Biochemist: The target is a bacterial anti-sigma factor antagonist, with this sequence: MGISCKRNDEKKTATIQVEGQFDFSLHQAFRDAYRDLTLPGTHVRLDLSKTSYMDSSALGMILLLKEHTDKLGGKITLVSPSEAVNKILTIANFHKLLPVEN

The starting binder is a nanobody: EVQLVESGGGLVQAGGSLRLSCAASGFTVSNYLVGWYRQAPGKQRVVVASIFPGGFAKYPDSVKGRFTISRDNAKNTVYLQMNSLKPEDTAVYYCAKTDNRTVAVDHWGQGTQVTVSS

Computed backbone of the complex, before any changes:
Amino acid sequence: MGISCKRNDEKKTATIQVEGQFDFSLHQAFRDAYRDLTLPGTHVRLDLSKTSYMDSSALGMILLLKEHTDKLGGKITLVSPSEAVNKILTIANFHKLLPVEN
Amino acid sequence: EVQLVESGGGLVQAGGSLRLSCAASGFTVSNYLVGWYRQAPGKQRVVVASIFPGGFAKYPDSVKGRFTISRDNAKNTVYLQMNSLKPEDTAVYYCAKTDNRTVAVDHWGQGTQVTVSS
């Protein structure tokens, strides 16, 4: 359970992986994972492949990450959401805001 | 018991402004996804503003730049500031609480009428 982040500054990418339940208990760790991403044009990949569940707090945290990435002139992609997580993204109409890659 | 009580609706001329208030009880507004919805006569109820537990606000294109959702956590109240109002904004406006787990509305207010004259 938790948050990890892998950066590749040469490719201008960062992958943030969320394992387990994505809710407000992770807000500090999630913010810490991207706070230091300052390289313009960075492509952030939010890896949801090990995310078993997420709630409305997690949706808000994803939007804050998107705002951070947009300020850098970069982009964000949601990667490999489970069926359960994808249902939440669909209810929230996030597919229009954020590319989702399976 | 969860309650949502809207106020601030009324009649306003096109181009004018109104501020709606949603006084909430039975839950803490900052812990939930809270939204403003509207329903025009003969139409489906649609979202016009959302504020997420982290404070991020989301708007459909039809109102973006004109409407602002905010909250006052000390008063447990959510607001909708509506500027540059148009006749097509005429509707009953509802405050809604979303269940965190299902991300579906689980409580509605009674609504407040907003009428924008040309």

With each chain numbered sequentially, how does it sit?

Structural biologist: It covers a largely helical patch. In its CDR2 loop, Phe52 lies on target Leu59, Gly60 and Leu63, with Pro53, Phe56 and Lys58 making contacts nearby. In CDR3, Asn100 hydrogen-bonds to target Ser56, Arg101 meets target Tyr53, and Val103 rests on target Leu59, Ile88 and Ile91. Leu33 in CDR1 also touches target Ser56. All structures and effects on binding here are computed predictions, not laboratory measurements.

Biochemist: What does F56W/K58W do in CDR2?

Structural biologist: It ranks far lower than the start. Binder Phe56 lay along target Leu63, Leu64 and Glu67, while Lys58 hydrogen-bonded to the target's Ala92 backbone and touched its Leu97. The variant has no reliable placement, perhaps because two tryptophans crowd this surface.

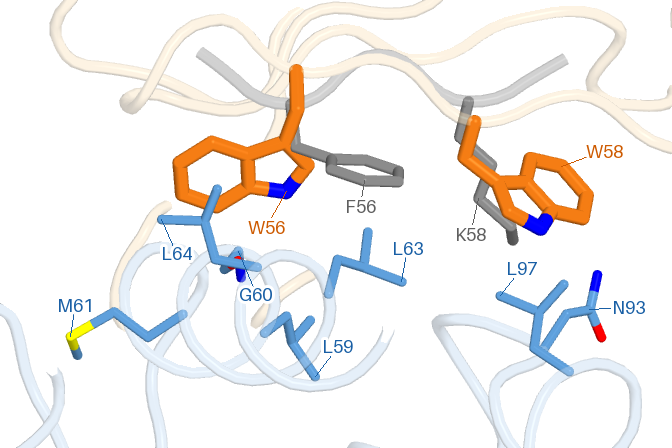
F56W/K58W near target Leu63, Leu64 and Leu97, with old side chains gray, new ones orange and target residues blue. Here and below, any dashes link polar atoms that lie close in one sampled model; the text counts only contacts that most of the models share.

Biochemist: And K58L/A104E?

Structural biologist: Also far lower, with no dependable pose. Leucine cannot supply lysine's hydrogen bond to target Ala92. CDR3's Ala104 had no consistent contact, but the added charge could still matter.

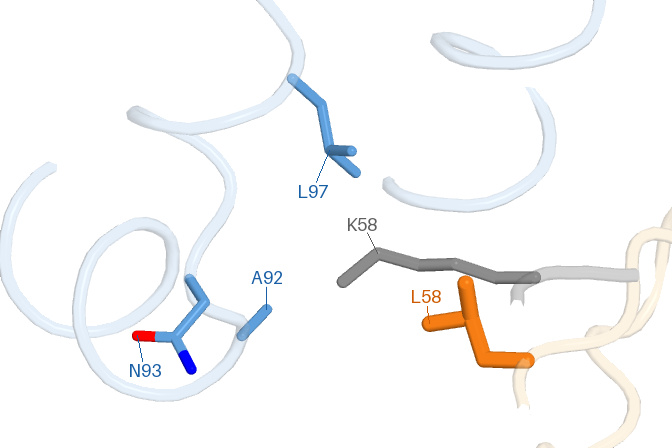
K58L beside target Ala92, Asn93 and Leu97.

Biochemist: What about R101L/V103I in CDR3?

Structural biologist: That ranks far below the start. It alters both the arginine against target Tyr53 and the valine on the hydrophobic patch around target Ile88. The new arrangement is too uncertain to show which edit matters.

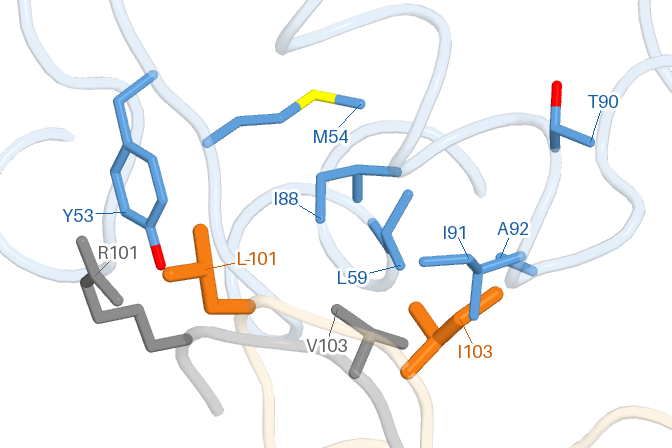
R101L/V103I overlaid on the earlier pose, near target Tyr53, Ile88 and Ile91.

Biochemist: How does F52N/N100H fare?

Structural biologist: It ranks far lower and cannot be placed confidently. A small polar amide probably covers target Leu59, Gly60 and Leu63 less well than the binder's flat Phe52 ring. Histidine may also disturb Asn100's hydrogen bonds to target Ser56.

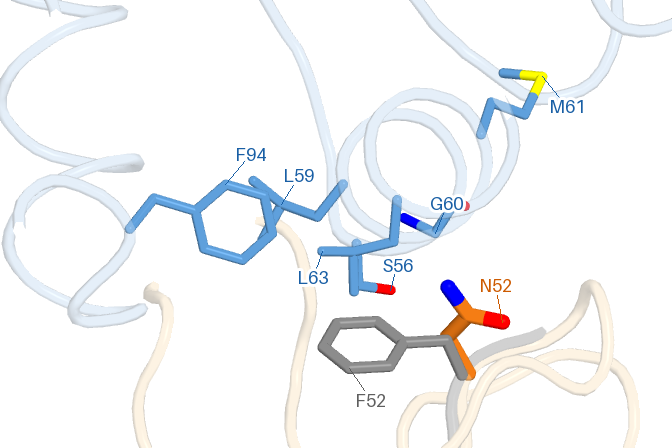
F52N overlaid on the earlier pose, by target Leu59, Gly60 and Leu63.

Biochemist: And P53H/F56Y in CDR2?

Structural biologist: This ranks higher and becomes the running best. Pro53 touched target Ser56 and Ser57; His53 keeps Ser57 and reaches target Phe24. Tyr56 retains target Leu63 and Glu67 but loses Leu64. Binder Phe52 and Lys58 also gain contact with target Phe94. The added aromatic packing may help, though neither edit is isolated.

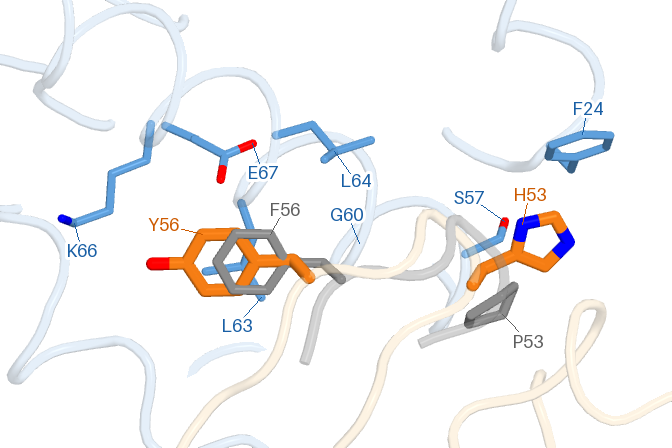
P53H/F56Y with target Phe24, Ser57, Leu63 and Glu67.

Biochemist: From there, what does Y56F/V103E do?

Structural biologist: It ranks far lower than the running best, without a trustworthy pose. Phenylalanine was already accommodated at binder position 56, so I suspect the glutamate. It puts a charge where Val103 met target Ile88 and Ile91, and burying an unpaired charge is costly.

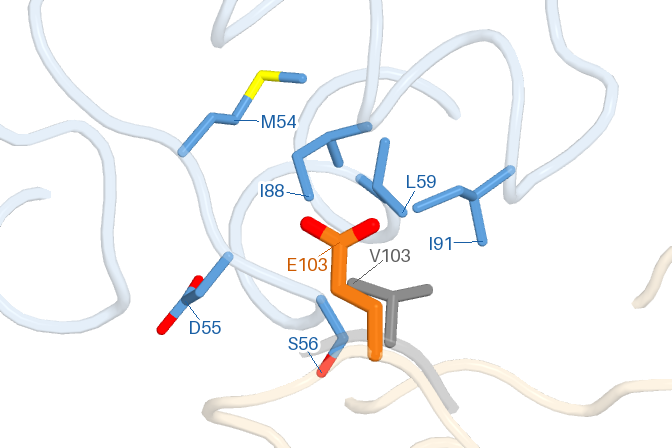
V103E overlaid on the earlier pose, near target Leu59, Ile88 and Ile91.

Biochemist: What about N100V/R101Y?

Structural biologist: The pair ranks far lower, and its placement is unclear. Binder Arg101 only grazed target Tyr53 and Asp55, whereas Asn100 held target Ser56 through both backbone and side chain. Valine's side chain cannot hydrogen-bond, which may explain the drop.

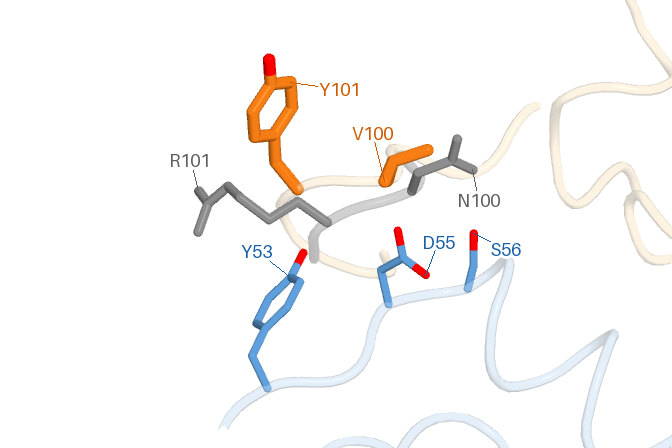
N100V/R101Y overlaid on the earlier pose, beside target Tyr53, Asp55 and Ser56.

Biochemist: And H53P/V103I?

Structural biologist: It ranks lower, so His53 and Val103 stay. Proline keeps target Ser57 but loses Phe24. Ile103 adds target Leu59 to valine's contacts, and Tyr56 regains target Leu64. However, binder Phe52 and Lys58 both leave target Phe94, and the hydrogen bond to target Ala92 disappears. The losses seem to outweigh the gains.

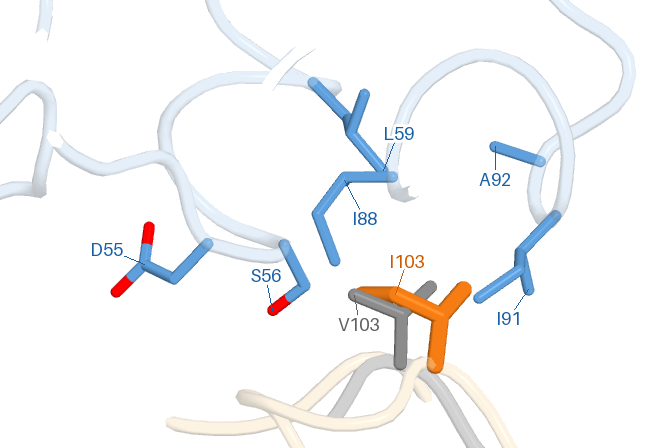
V103I among target Ser56, Leu59, Ile88 and Ile91.

Biochemist: How does Y56R/K58H compare?

Structural biologist: It ranks far lower. Arginine could in principle pair with target Glu67, which Tyr56 touched, but no credible pose supports that. Histidine may be too short to reproduce Lys58's bond to target Ala92.

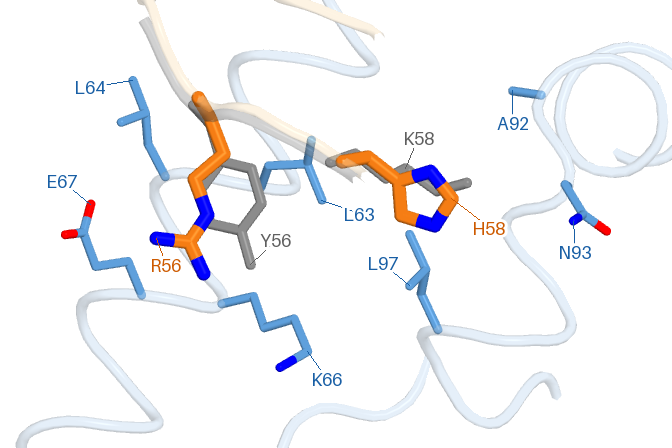
Y56R/K58H near target Leu63, Glu67, Ala92 and Leu97.

Biochemist: What happens with H53W/G54F?

Structural biologist: That variant ranks far lower, with no settled placement. His53 sat against target Phe24 and Ser57, and Gly54 just brushed target Leu64. Adjacent bulky rings may not fit, or CDR2 may need glycine's backbone freedom.

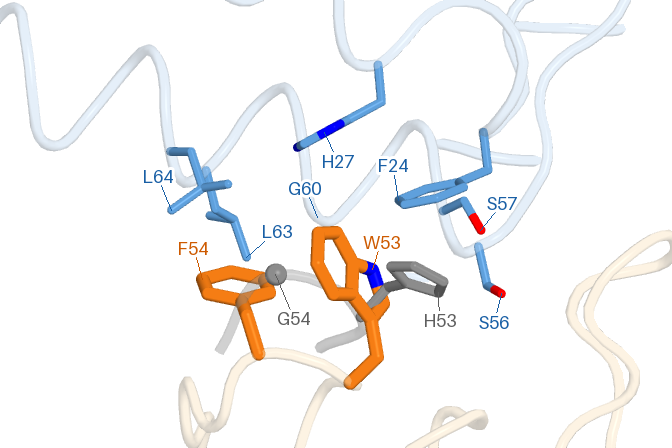
H53W/G54F near target Phe24, Ser57 and Leu64.

Biochemist: And H53I/K58V?

Structural biologist: It ranks higher, and both edits enter the running best. Ile53 keeps target Ser57 but gives up Phe24. Val58 keeps target Leu97 while losing Phe94 and the Ala92 hydrogen bond. A compact hydrophobic residue plausibly suits that leucine, but the contacts alone don't explain the gain. Evidently the lysine's hydrogen bond is dispensable here, so its loss may not account for the earlier drops.

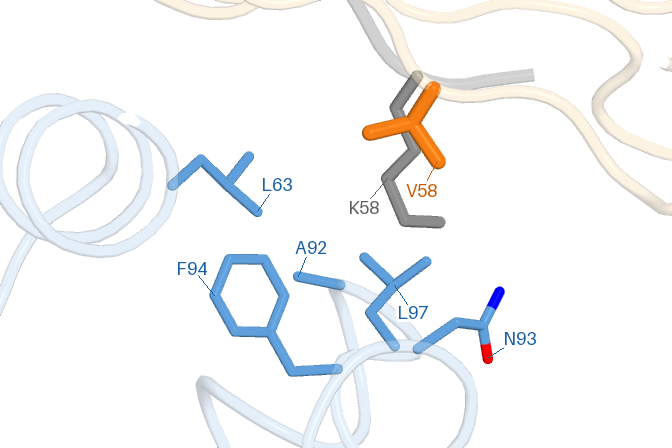
K58V with target Ala92, Phe94 and Leu97.

Biochemist: What does Y56L/N100Y do to that design?

Structural biologist: It ranks far lower, leaving the pose unresolved. Leucine replaces the ring against target Leu63 and Glu67, while tyrosine probably cannot match the small Asn100 amide's hydrogen-bond geometry at target Ser56.

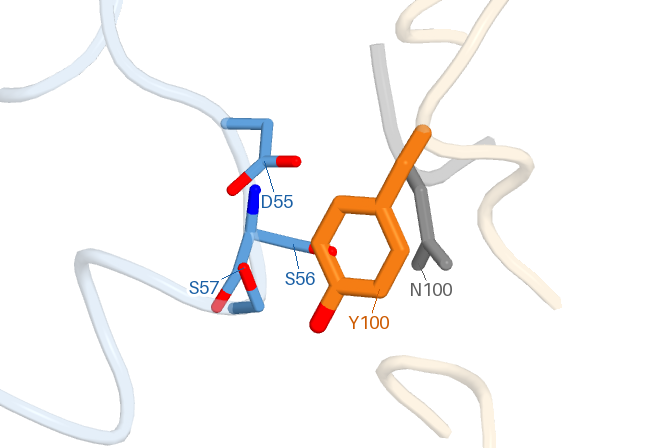
N100Y overlaid on the earlier pose, by target Asp55, Ser56 and Ser57.

Biochemist: How about Y56K/T98R?

Structural biologist: This one ranks higher and takes over as the running best. Where Tyr56 simply touched target Glu67, Lys56 forms a salt bridge, and it also lies along target Leu63 and Leu64. In CDR3, Thr98 had no stable contact, but the longer Arg98 hydrogen-bonds to the target's Ile91 backbone. Either new polar interaction, or both, could be responsible.

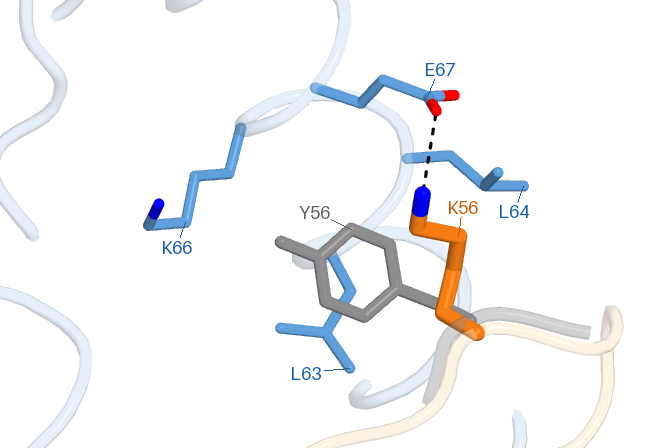
Y56K beside target Leu63, Leu64 and Glu67.

Biochemist: And K56Y/V103L?

Structural biologist: Far lower than the running best, with no convincing pose. Tyrosine forfeits the salt bridge to target Glu67, although it was accommodated earlier. Leucine branches differently from valine and may fit poorly against target Leu59, Ile88 and Ile91.

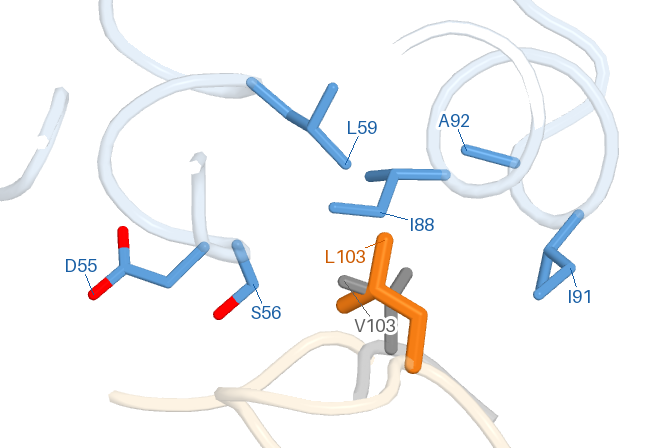
V103L among target Ser56, Leu59, Ile88 and Ile91.

Biochemist: Where does V58W/R101M land?

Structural biologist: It ranks far lower, and its contacts cannot be read reliably. Val58 touched target Leu97, and Arg101's backbone hydrogen-bonded to target Tyr53. Methionine could keep a backbone bond, so tryptophan's bulk is a plausible cause, though losing arginine may contribute.

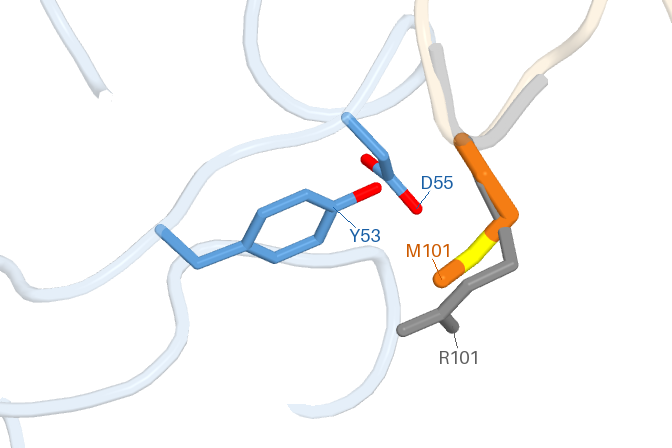
R101M overlaid on the earlier pose, near target Tyr53 and Asp55.

Biochemist: What about D99Q/T102F in CDR3?

Structural biologist: Together they rank far lower, with no well-defined pose. Asp99 only skimmed target Ser56, as Thr102 did target Ile88 and Ile91. Such light contacts don't explain the drop; these residues may help shape the loop.

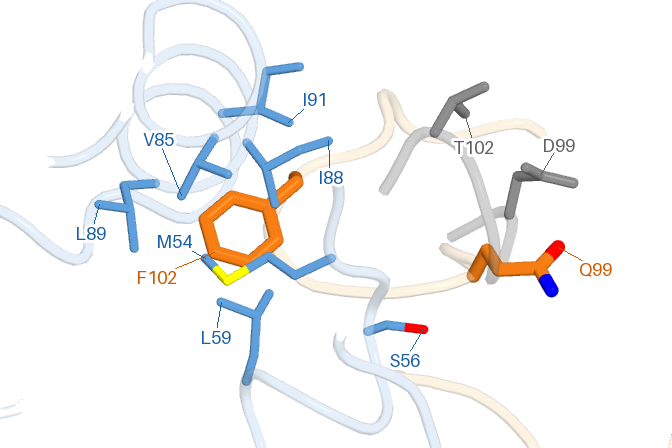
D99Q/T102F overlaid on the earlier pose, near target Ser56, Ile88 and Ile91.

Biochemist: Which design is best overall?

Structural biologist: The one carrying P53I/F56K/K58V/T98R, which ranks far higher than the start and has a confidently predicted interface: EVQLVESGGGLVQAGGSLRLSCAASGFTVSNYLVGWYRQAPGKQRVVVASIFIGGKAVYPDSVKGRFTISRDNAKNTVYLQMNSLKPEDTAVYYCAKRDNRTVAVDHWGQGTQVTVSS

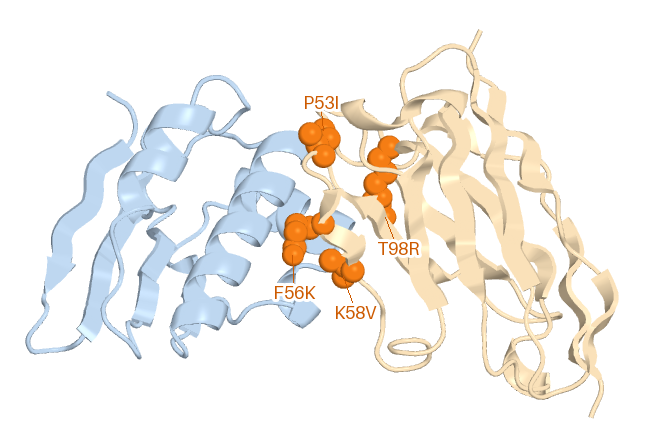
The whole final complex, with the target pale blue, the binder pale orange and side chains that differ from the start as orange spheres.

Biochemist: So what does this target want from a binder?

Structural biologist: The predictions favor a closely fitted hydrophobic center bordered by polar contacts. On the binder, that means aromatic Phe52 over target Leu59, Gly60, Leu63 and Phe94, and small Val103 against target Leu59, Ile88 and Ile91. Asn100 supplies hydrogen bonds to target Ser56, with binder Leu33 and Ile53 packed alongside, and Arg101's backbone bonds to target Tyr53. They also favor Lys56 for pairing with target Glu67, compact Val58 by target Leu97, and a long donor, Arg98, reaching the target's Ile91 backbone.

They disfavor charge or extra bulk at binder position 103, replacing Phe52, Asn100 or Arg101, tryptophan at 53, 56 or 58, and phenylalanine at 54 or 102. Since every variant carries paired edits, these preferences for individual positions remain inferences.